# Substitutions in a minibinder against a plant peptidyl-tRNA hydrolase

The starting design was a 71-residue minibinder with three strands and a long helix, modelled against peptidyl-tRNA hydrolase from a flowering plant (Mesangiospermae). All structures and outcomes here were computed, and only experiments could confirm them.

Target: MNSFRYPSSNSKKVFVVRQDLKMGAGKIASQCAHAATGMYSELMQSNRYVLRQWELCGQAKIVVTCKNQQEMNKLKDAAESIGLPTFTVADAGRTQVSAGSKTVLAIGPGNKSAVDSVTGKQRLL

Starting binder: GPVRVSVRPLPGGRYELILRFRLPDGRRPFRDSIIMRLPSRAEAERVAEEVAAELLEMLEELAAELRAAAQ

Structure prediction before any mutation:
């Protein structure tokens, strides 16, 4: 009857933004919101269990930086190699950045220590 | 509305942008948040309004996609 599982209080999500794009604060925040909704859309199609964990993860999301697209790609690969969900935002090119620019990488939800193993050396925005 | 974004100041010039929204097919409100350094409370409020508008558009698009996929 009671097979309900509690979410881990050690769950974490992180947004990684590129320093080299020099986006203003409003653009950063909007791109992070896009990453959150894109992650939701992906998980609705591919993994309802992880989506459930994402819905239950109420922790504030920390924004960190990376230097350029090469570093963002390395972080994405590292997260995927240990099974963390990722989502990359490609900007439409309407403001501040060229079309197709990869602006934000979302990592998680996942165990806090796992997420920290990928992003723990990145600087807070 | 189905989307609200509020601002909570934190130490060190940081602000939590608290996103409250309803997901398509979701039975209950979803809460997410973003912590970032911003130059002032006024700037954080302006950013929050911009994010709310953008998030509403994104959620309407997602809802339309989910309706189409259910056919």
């Amino acid at each position: 009857m009671n097979s309900f599982r509690y979410p881990s209080s050690n769950s974490k999500k992180v947004f990684v933004v590129r320093q080299d794009l020099k986006m203003g604060a409003g653009k950063i925040a909007s791109q992070c919101a896009h990453a959150a909704t894109g992650m939701y859309s992906e998980l609705m199609q591919s993994n309802r269990y992880v989506l459930r964990q994402w819905e239950l993860c109420g922790q504030a999301k920390i924004v960190v930086t990376c230097k350029n697209q090469q570093e963002m790609n390395k972080l994405k690969d590292a997260a995927e190699s240990i099974g963390l969900p990722t989502f990359t935002v490609a900007d439409a090119g309407r403001t501040q950045v060229s079309a197709g620019s990869k602006t934000v990488l979302a990592i998680g939800p996942g165990n806090k220590s796992a997420v920290d193993s990928v992003t723990g050396k990145q600087r807070l925005l | 509305g189905p989307v609200r974004v509020s601002v909570r100041p934190l130490p060190g010039g940081r602000y939590e942008l608290i996103l409250r929204f309803r997901l398509p097919d979701g039975r209950r409100p979803f809460r997410d948040s973003i912590i970032m350094r911003l130059p002032s409370r006024a700037e954080a409020e302006r950013v929050a309004e911009e994010v709310a508008a953008e998030l509403l558009e994104m959620l309407e698009e997602l809802a339309a996609e989910l309706r189409a996929a259910a056919q």

The binder's third strand lay along a target strand, with backbone hydrogen bonds from S33 and I35 to target K61 and from R37 to target L125. On that binder strand, F30 touched target W54 and E55, D32 formed salt bridges with target K13 and K61, and I34 and M36 met mostly nonpolar side chains. The binder's helix ran along the target's helical surface from G26 to M44.

Each variant was compared with the baseline, the best design up to that point.

## 1. E50D

E50D, in the binder's helix, came out level with the baseline in the prediction. The glutamate had rested against target G26, whereas aspartate, one carbon shorter, made no lasting contact. That contact seemed dispensable, and E50 stayed.

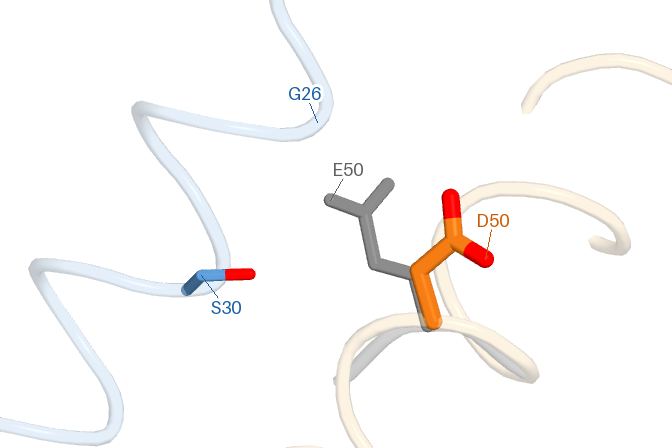
E50D beside target G26 and S30, with the old side chain in gray, the new one in orange and target residues in blue. Each close-up shows one of several predicted models, with close polar atoms joined by dashes; the text goes by what most predictions agree on, which may be fewer bonds.

## 2. E50Q

With E50Q, the prediction was essentially unchanged. Glutamine removed the charge but kept the reach to target G26, while binder I34 lost touch with target F15. Neither charge nor length appeared critical at position 50, and the substitution was dropped.

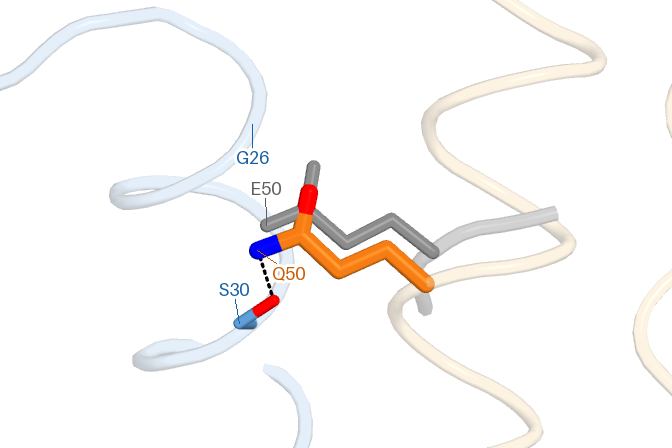
E50Q with target G26 and S30.

## 3. V51Y

V51Y, also in the helix, finished about even with the baseline. Valine had touched target A29, and the larger tyrosine met A33 instead. Binder I34 and I35 gained packing on the target strand from K61 to V63, but binder D32 lost its salt bridge to target K13, and binder M36 left target A25. Gains and losses may have cancelled, and V51 remained.

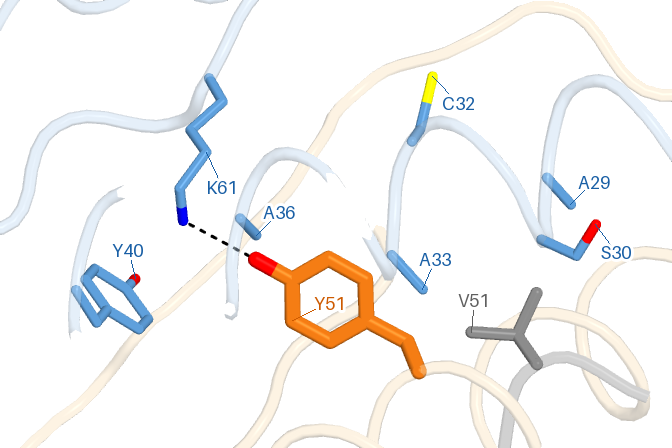
V51Y among target A29, S30, C32, A33, A36, Y40 and K61.

## 4. M58I

M58I came out ahead in the prediction. This helix methionine had spread across target A33, H34 and T37. Isoleucine touched only H34, while binder F30 gained contact with target Y40. A shorter, less flexible hydrophobic side chain may have let the surfaces settle together better, though the contacts alone did not establish this. M58I was carried forward.

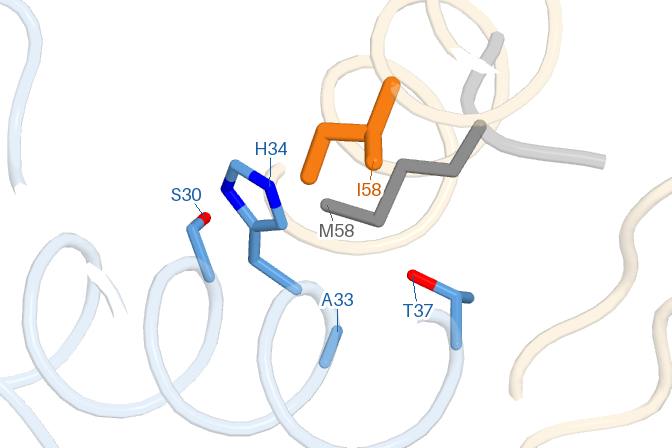
M58I facing target S30, A33, H34 and T37.

## 5. G26L

The prediction put G26L, in a binder loop, ahead of the baseline. Neither glycine nor leucine held a contact with the target, but the binder shifted its pose. Binder F21 now reached target A33 and A36, and binder F30 also met A36. Binder L23 left target Y40, binder V47 left target G26, and binder R37 lost its backbone pairing with target L125.

The benefit was presumably indirect: replacing a flexible glycine may have restricted the loop and brought the aromatic rings onto the target's alanines. G26L joined M58I in the baseline.

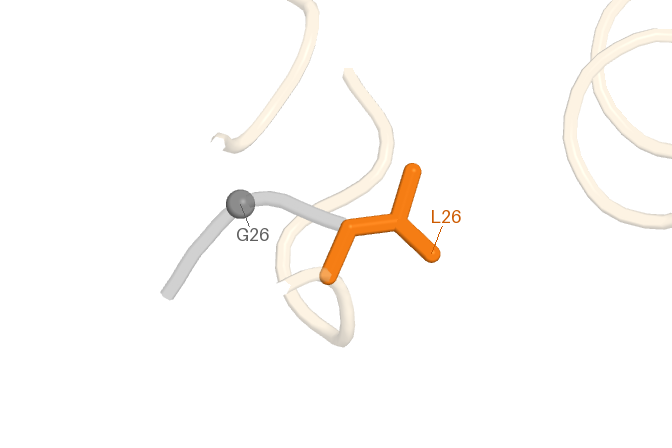
G26L, with the old binder laid onto the new pose and no target residue near enough to draw.

## 6. F30L

F30L, on the binder's third strand, fell behind in the prediction. Phenylalanine had spanned target A36, T37, Y40 and W54, while leucine kept only Y40. Binder F21 and I58 both lost target A33, and I58 also lost S30. The broad ring probably filled this partly aromatic site in a way leucine could not. F30 was retained.

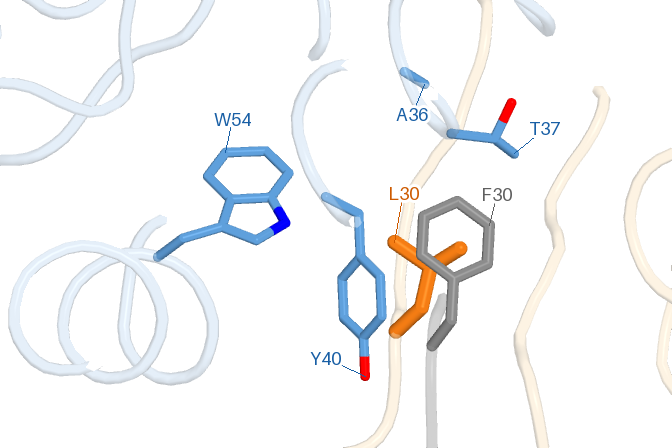
F30L with target A36, T37, Y40 and W54.

## 7. F21L

On the second strand, F21L came out ahead in the prediction. Leucine kept the contact with target A33 and gave up A36. New hydrogen bonds appeared from the backbone of binder P29 to target Y40, and from binder R31 to the backbone of target E55. A smaller nonpolar side chain may have left the neighboring segment room to approach the target. The baseline now carried M58I, G26L and F21L.

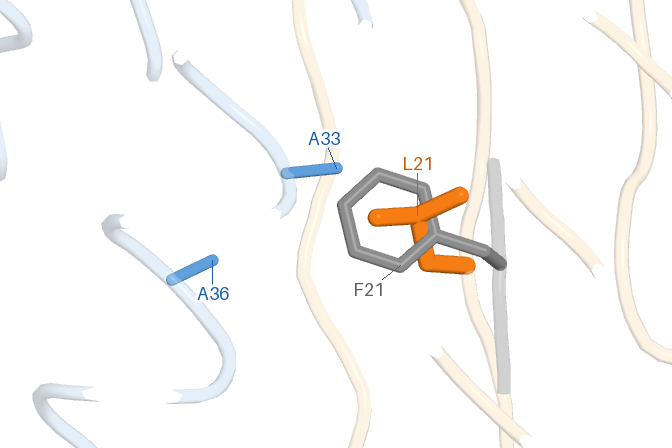
F21L next to target A33 and A36.

## 8. Y15W

Y15W made no appreciable difference to the prediction. Neither aromatic side chain at this second-strand position engaged the target, so the larger ring had little to offer. Y15 stayed.

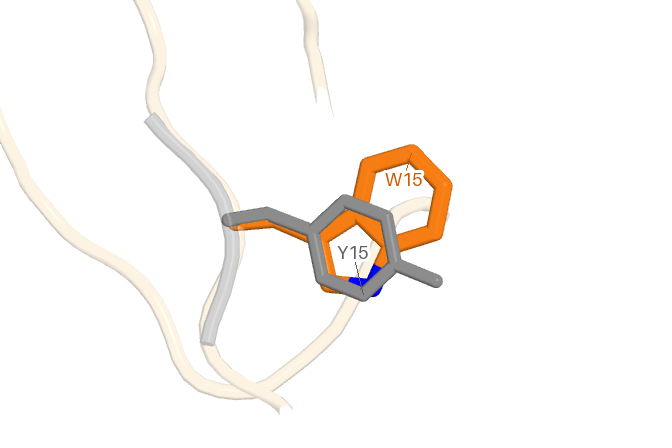
Y15W, with no target residue close enough to show.

## 9. F30L

Made again with L21 in place, F30L came out far behind in the prediction. Leucine touched target Y40, W54 and E55 but lost A36 and T37. Binder L21 left target A33, and the hydrogen bonds gained by binder P29 and R31 disappeared. New contacts from binder L23, P24 and D25 to target Y40 or M44 did not compensate.

In both backgrounds leucine failed to cover target A36 and T37, suggesting that the ring anchored this end of the interface. F30 was kept.

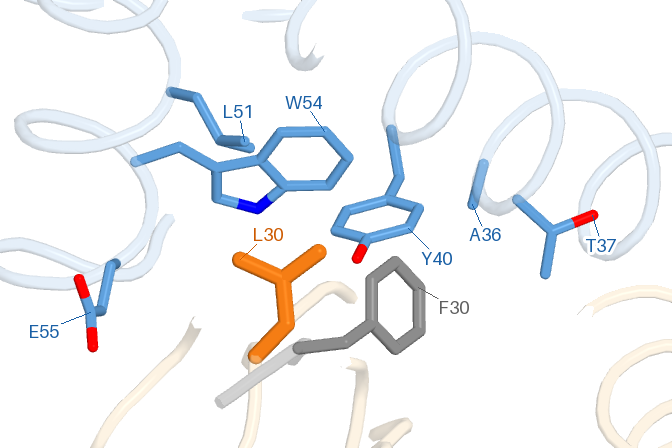
F30L among target A36, T37, Y40, L51, W54 and E55.

## 10. A42E

The prediction was about the same with A42E. This binder helix position had no persistent target contact as alanine, and the added negative charge found no partner there. The substitution was not kept.

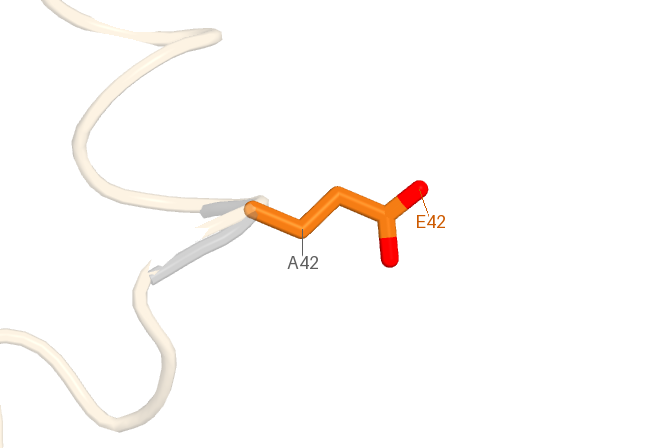
A42E, with no target residue within drawing range.

## 11. A53E

A53E drew level with the baseline in the prediction. Although next to binder E54, which met the target, this helix position made no stable contact as alanine or glutamate. A53 remained.

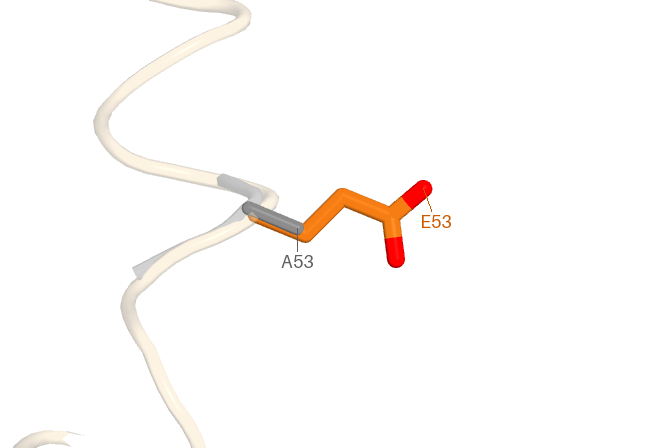
A53E, without any target residue near enough to display.

## 12. E57Q

E57Q left the predicted standing much as it was. Neither the acid nor the amide engaged the target from this helix position, and binder L62 lost its contact with target S41 at no evident cost. The baseline kept E57.

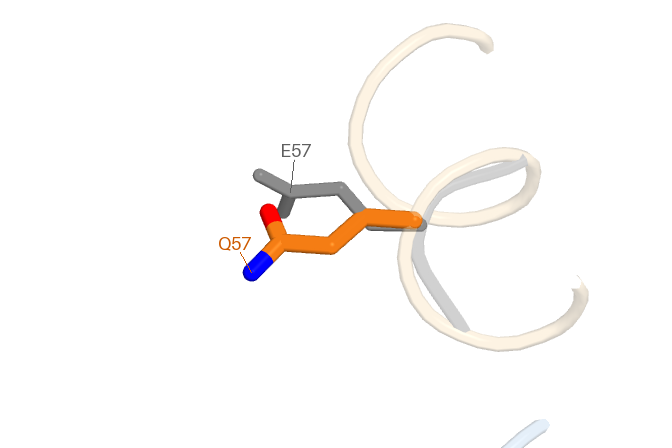
E57Q, with no target residue close enough to include.

## 13. S33L

S33L, in the third strand, landed far behind in the prediction. Serine had only grazed target F15 and K61. Leucine pressed against target A60, and the pose moved. Binder L21 lost target A33, binder F30 lost target T37, and binder P29 lost its hydrogen bond to target Y40, while binder L23, D25 and L26 picked up target Y40 or M44.

The likely cause was too much bulk where the strands met, which displaced the binder. S33 stayed.

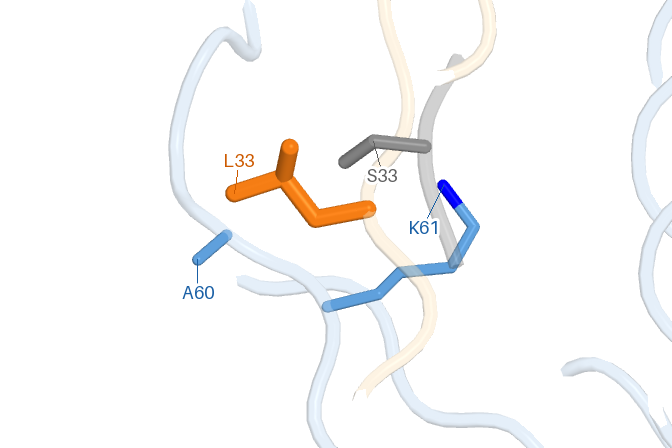
S33L beside target A60 and K61.

## 14. A48G

A48G came out neither ahead nor behind in the prediction. Neither residue contacted the target from this helix position. Binder V51 gained target G26, binder D32 lost packing on target K61, and binder R37 lost hydrogen bonds to the backbone of target L124 and L125. Glycine tends to loosen helices, but no clear penalty appeared. A48 was retained.

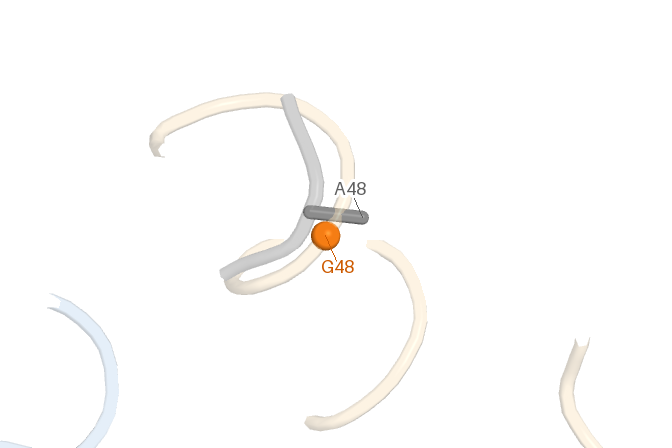
A48G, with no target residue near enough to appear.

## 15. V7I

For V7I, the prediction roughly matched the baseline. Valine and isoleucine both suit a strand, and neither held a target contact from this spot on the binder's first strand. V7 stayed.

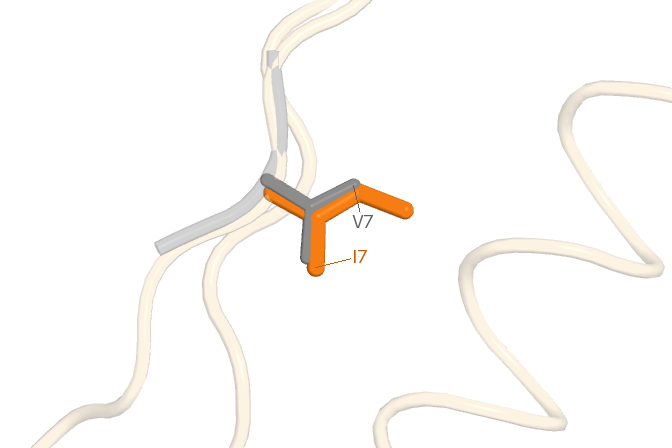
V7I, with no target residue in drawing range.

## 16. R14G

R14G, on the second strand, came out on a par with the baseline in the prediction. The arginine had touched target L124 in the starting design but no longer had a consistent partner, and glycine had none either. Binder F30 lost target W54 and binder L62 lost target S41, without a clear cost. The baseline was unchanged.

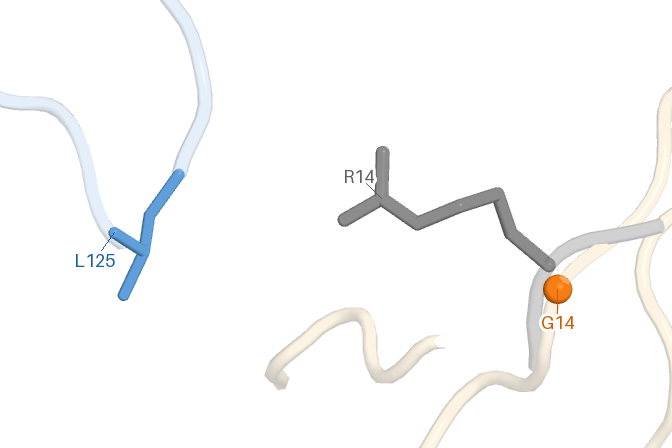
R14G near target L125.

## 17. L21H

The prediction placed L21H far behind. Leucine had rested on target A33, whereas histidine only brushed T37. Binder P29 lost its hydrogen bond to target Y40, and binder R31 lost those to target W54 and E55. Binder L19 took over target A33, and binder L23 and L26 met target Y40, without making up the difference.

Both phenylalanine and leucine had covered target A33, so the polar ring was probably a poor match for this nonpolar patch. L21 was kept.

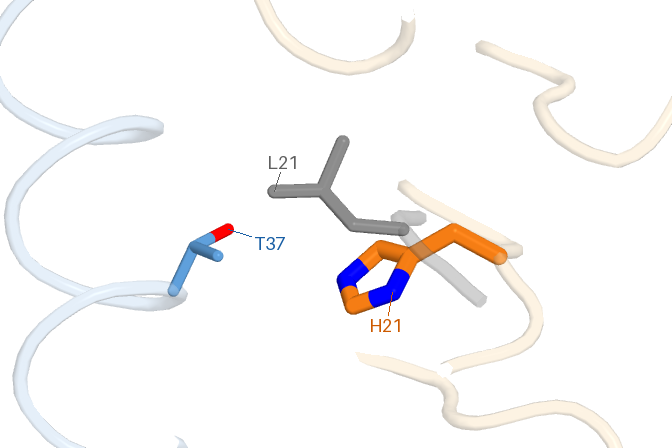
L21H near target T37, with the old binder laid onto the new pose.

## 18. E65L

E65L, near the end of the binder's helix, ended about even in the prediction. Glutamate had hydrogen-bonded to target S41, which leucine scarcely reached, and binder L62 also lost S41. This peripheral hydrogen bond seemed to contribute little. E65 remained.

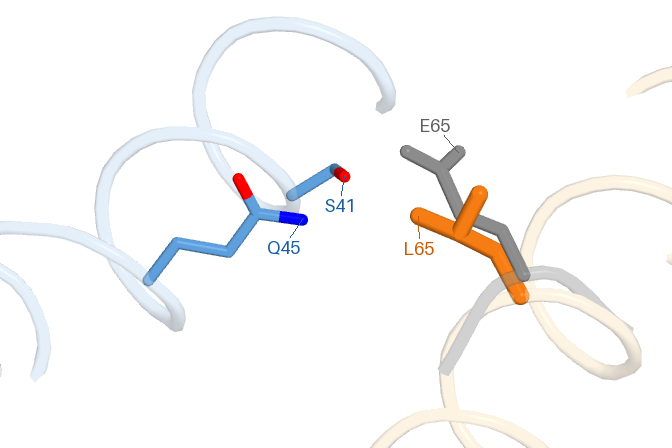
E65L with target S41 and Q45.

## The best design

The best design carried F21L, G26L and M58I. It came out far ahead of the starting design in the prediction, with a confidently modelled interface.

Final binder: GPVRVSVRPLPGGRYELILRLRLPDLRRPFRDSIIMRLPSRAEAERVAEEVAAELLEILEELAAELRAAAQ

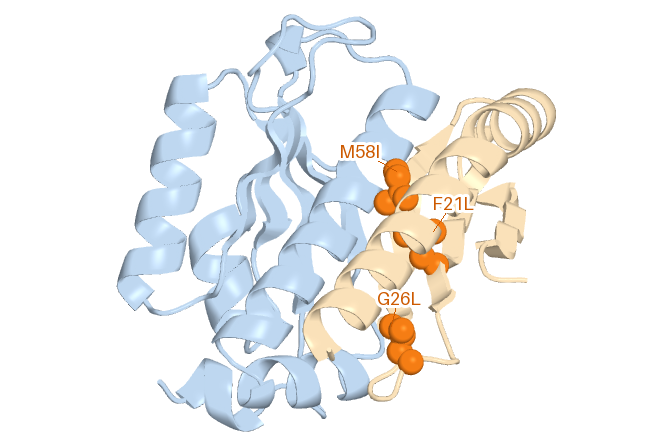
The final complex, with the target in pale blue, the binder in pale orange and side chains that differ from the start as orange spheres.

## What this target wants from a binder

The predictions favored nonpolar coverage of the target helix around A33, A36, T37 and Y40. At binder position 30, that meant phenylalanine, which also reached target W54. At position 21, it meant leucine against target A33, in preference to phenylalanine. At position 58, isoleucine was preferred to methionine and finally lay across target S30, A33, H34 and T37. Leucine at binder loop position 26 apparently helped through the pose.

The binder's third strand supplied much of the rest. R31 hydrogen-bonded to target W54 and E55, D32 formed a salt bridge with target K13, I35 paired with the backbone of target K61, and R37 bonded to target L124 and L125. Hydrophobic binder I34 and M36 covered target F15, A25, I28, A29, C32 and A33, while binder L62 and L66 extended the helix contact to target Y40 and M44. These positions were never varied, so their preferences remain untested.

The predictions argued against shrinking binder F30 to leucine, placing polar histidine at position 21, or replacing small S33 with bulky leucine. Each of these broke the contact between binder position 21 and target A33, making it a useful one to watch. The substitutions tried at binder positions 7, 14, 15, 42, 48, 50, 51, 53, 57 and 65 were tolerated but brought no clear predicted gain.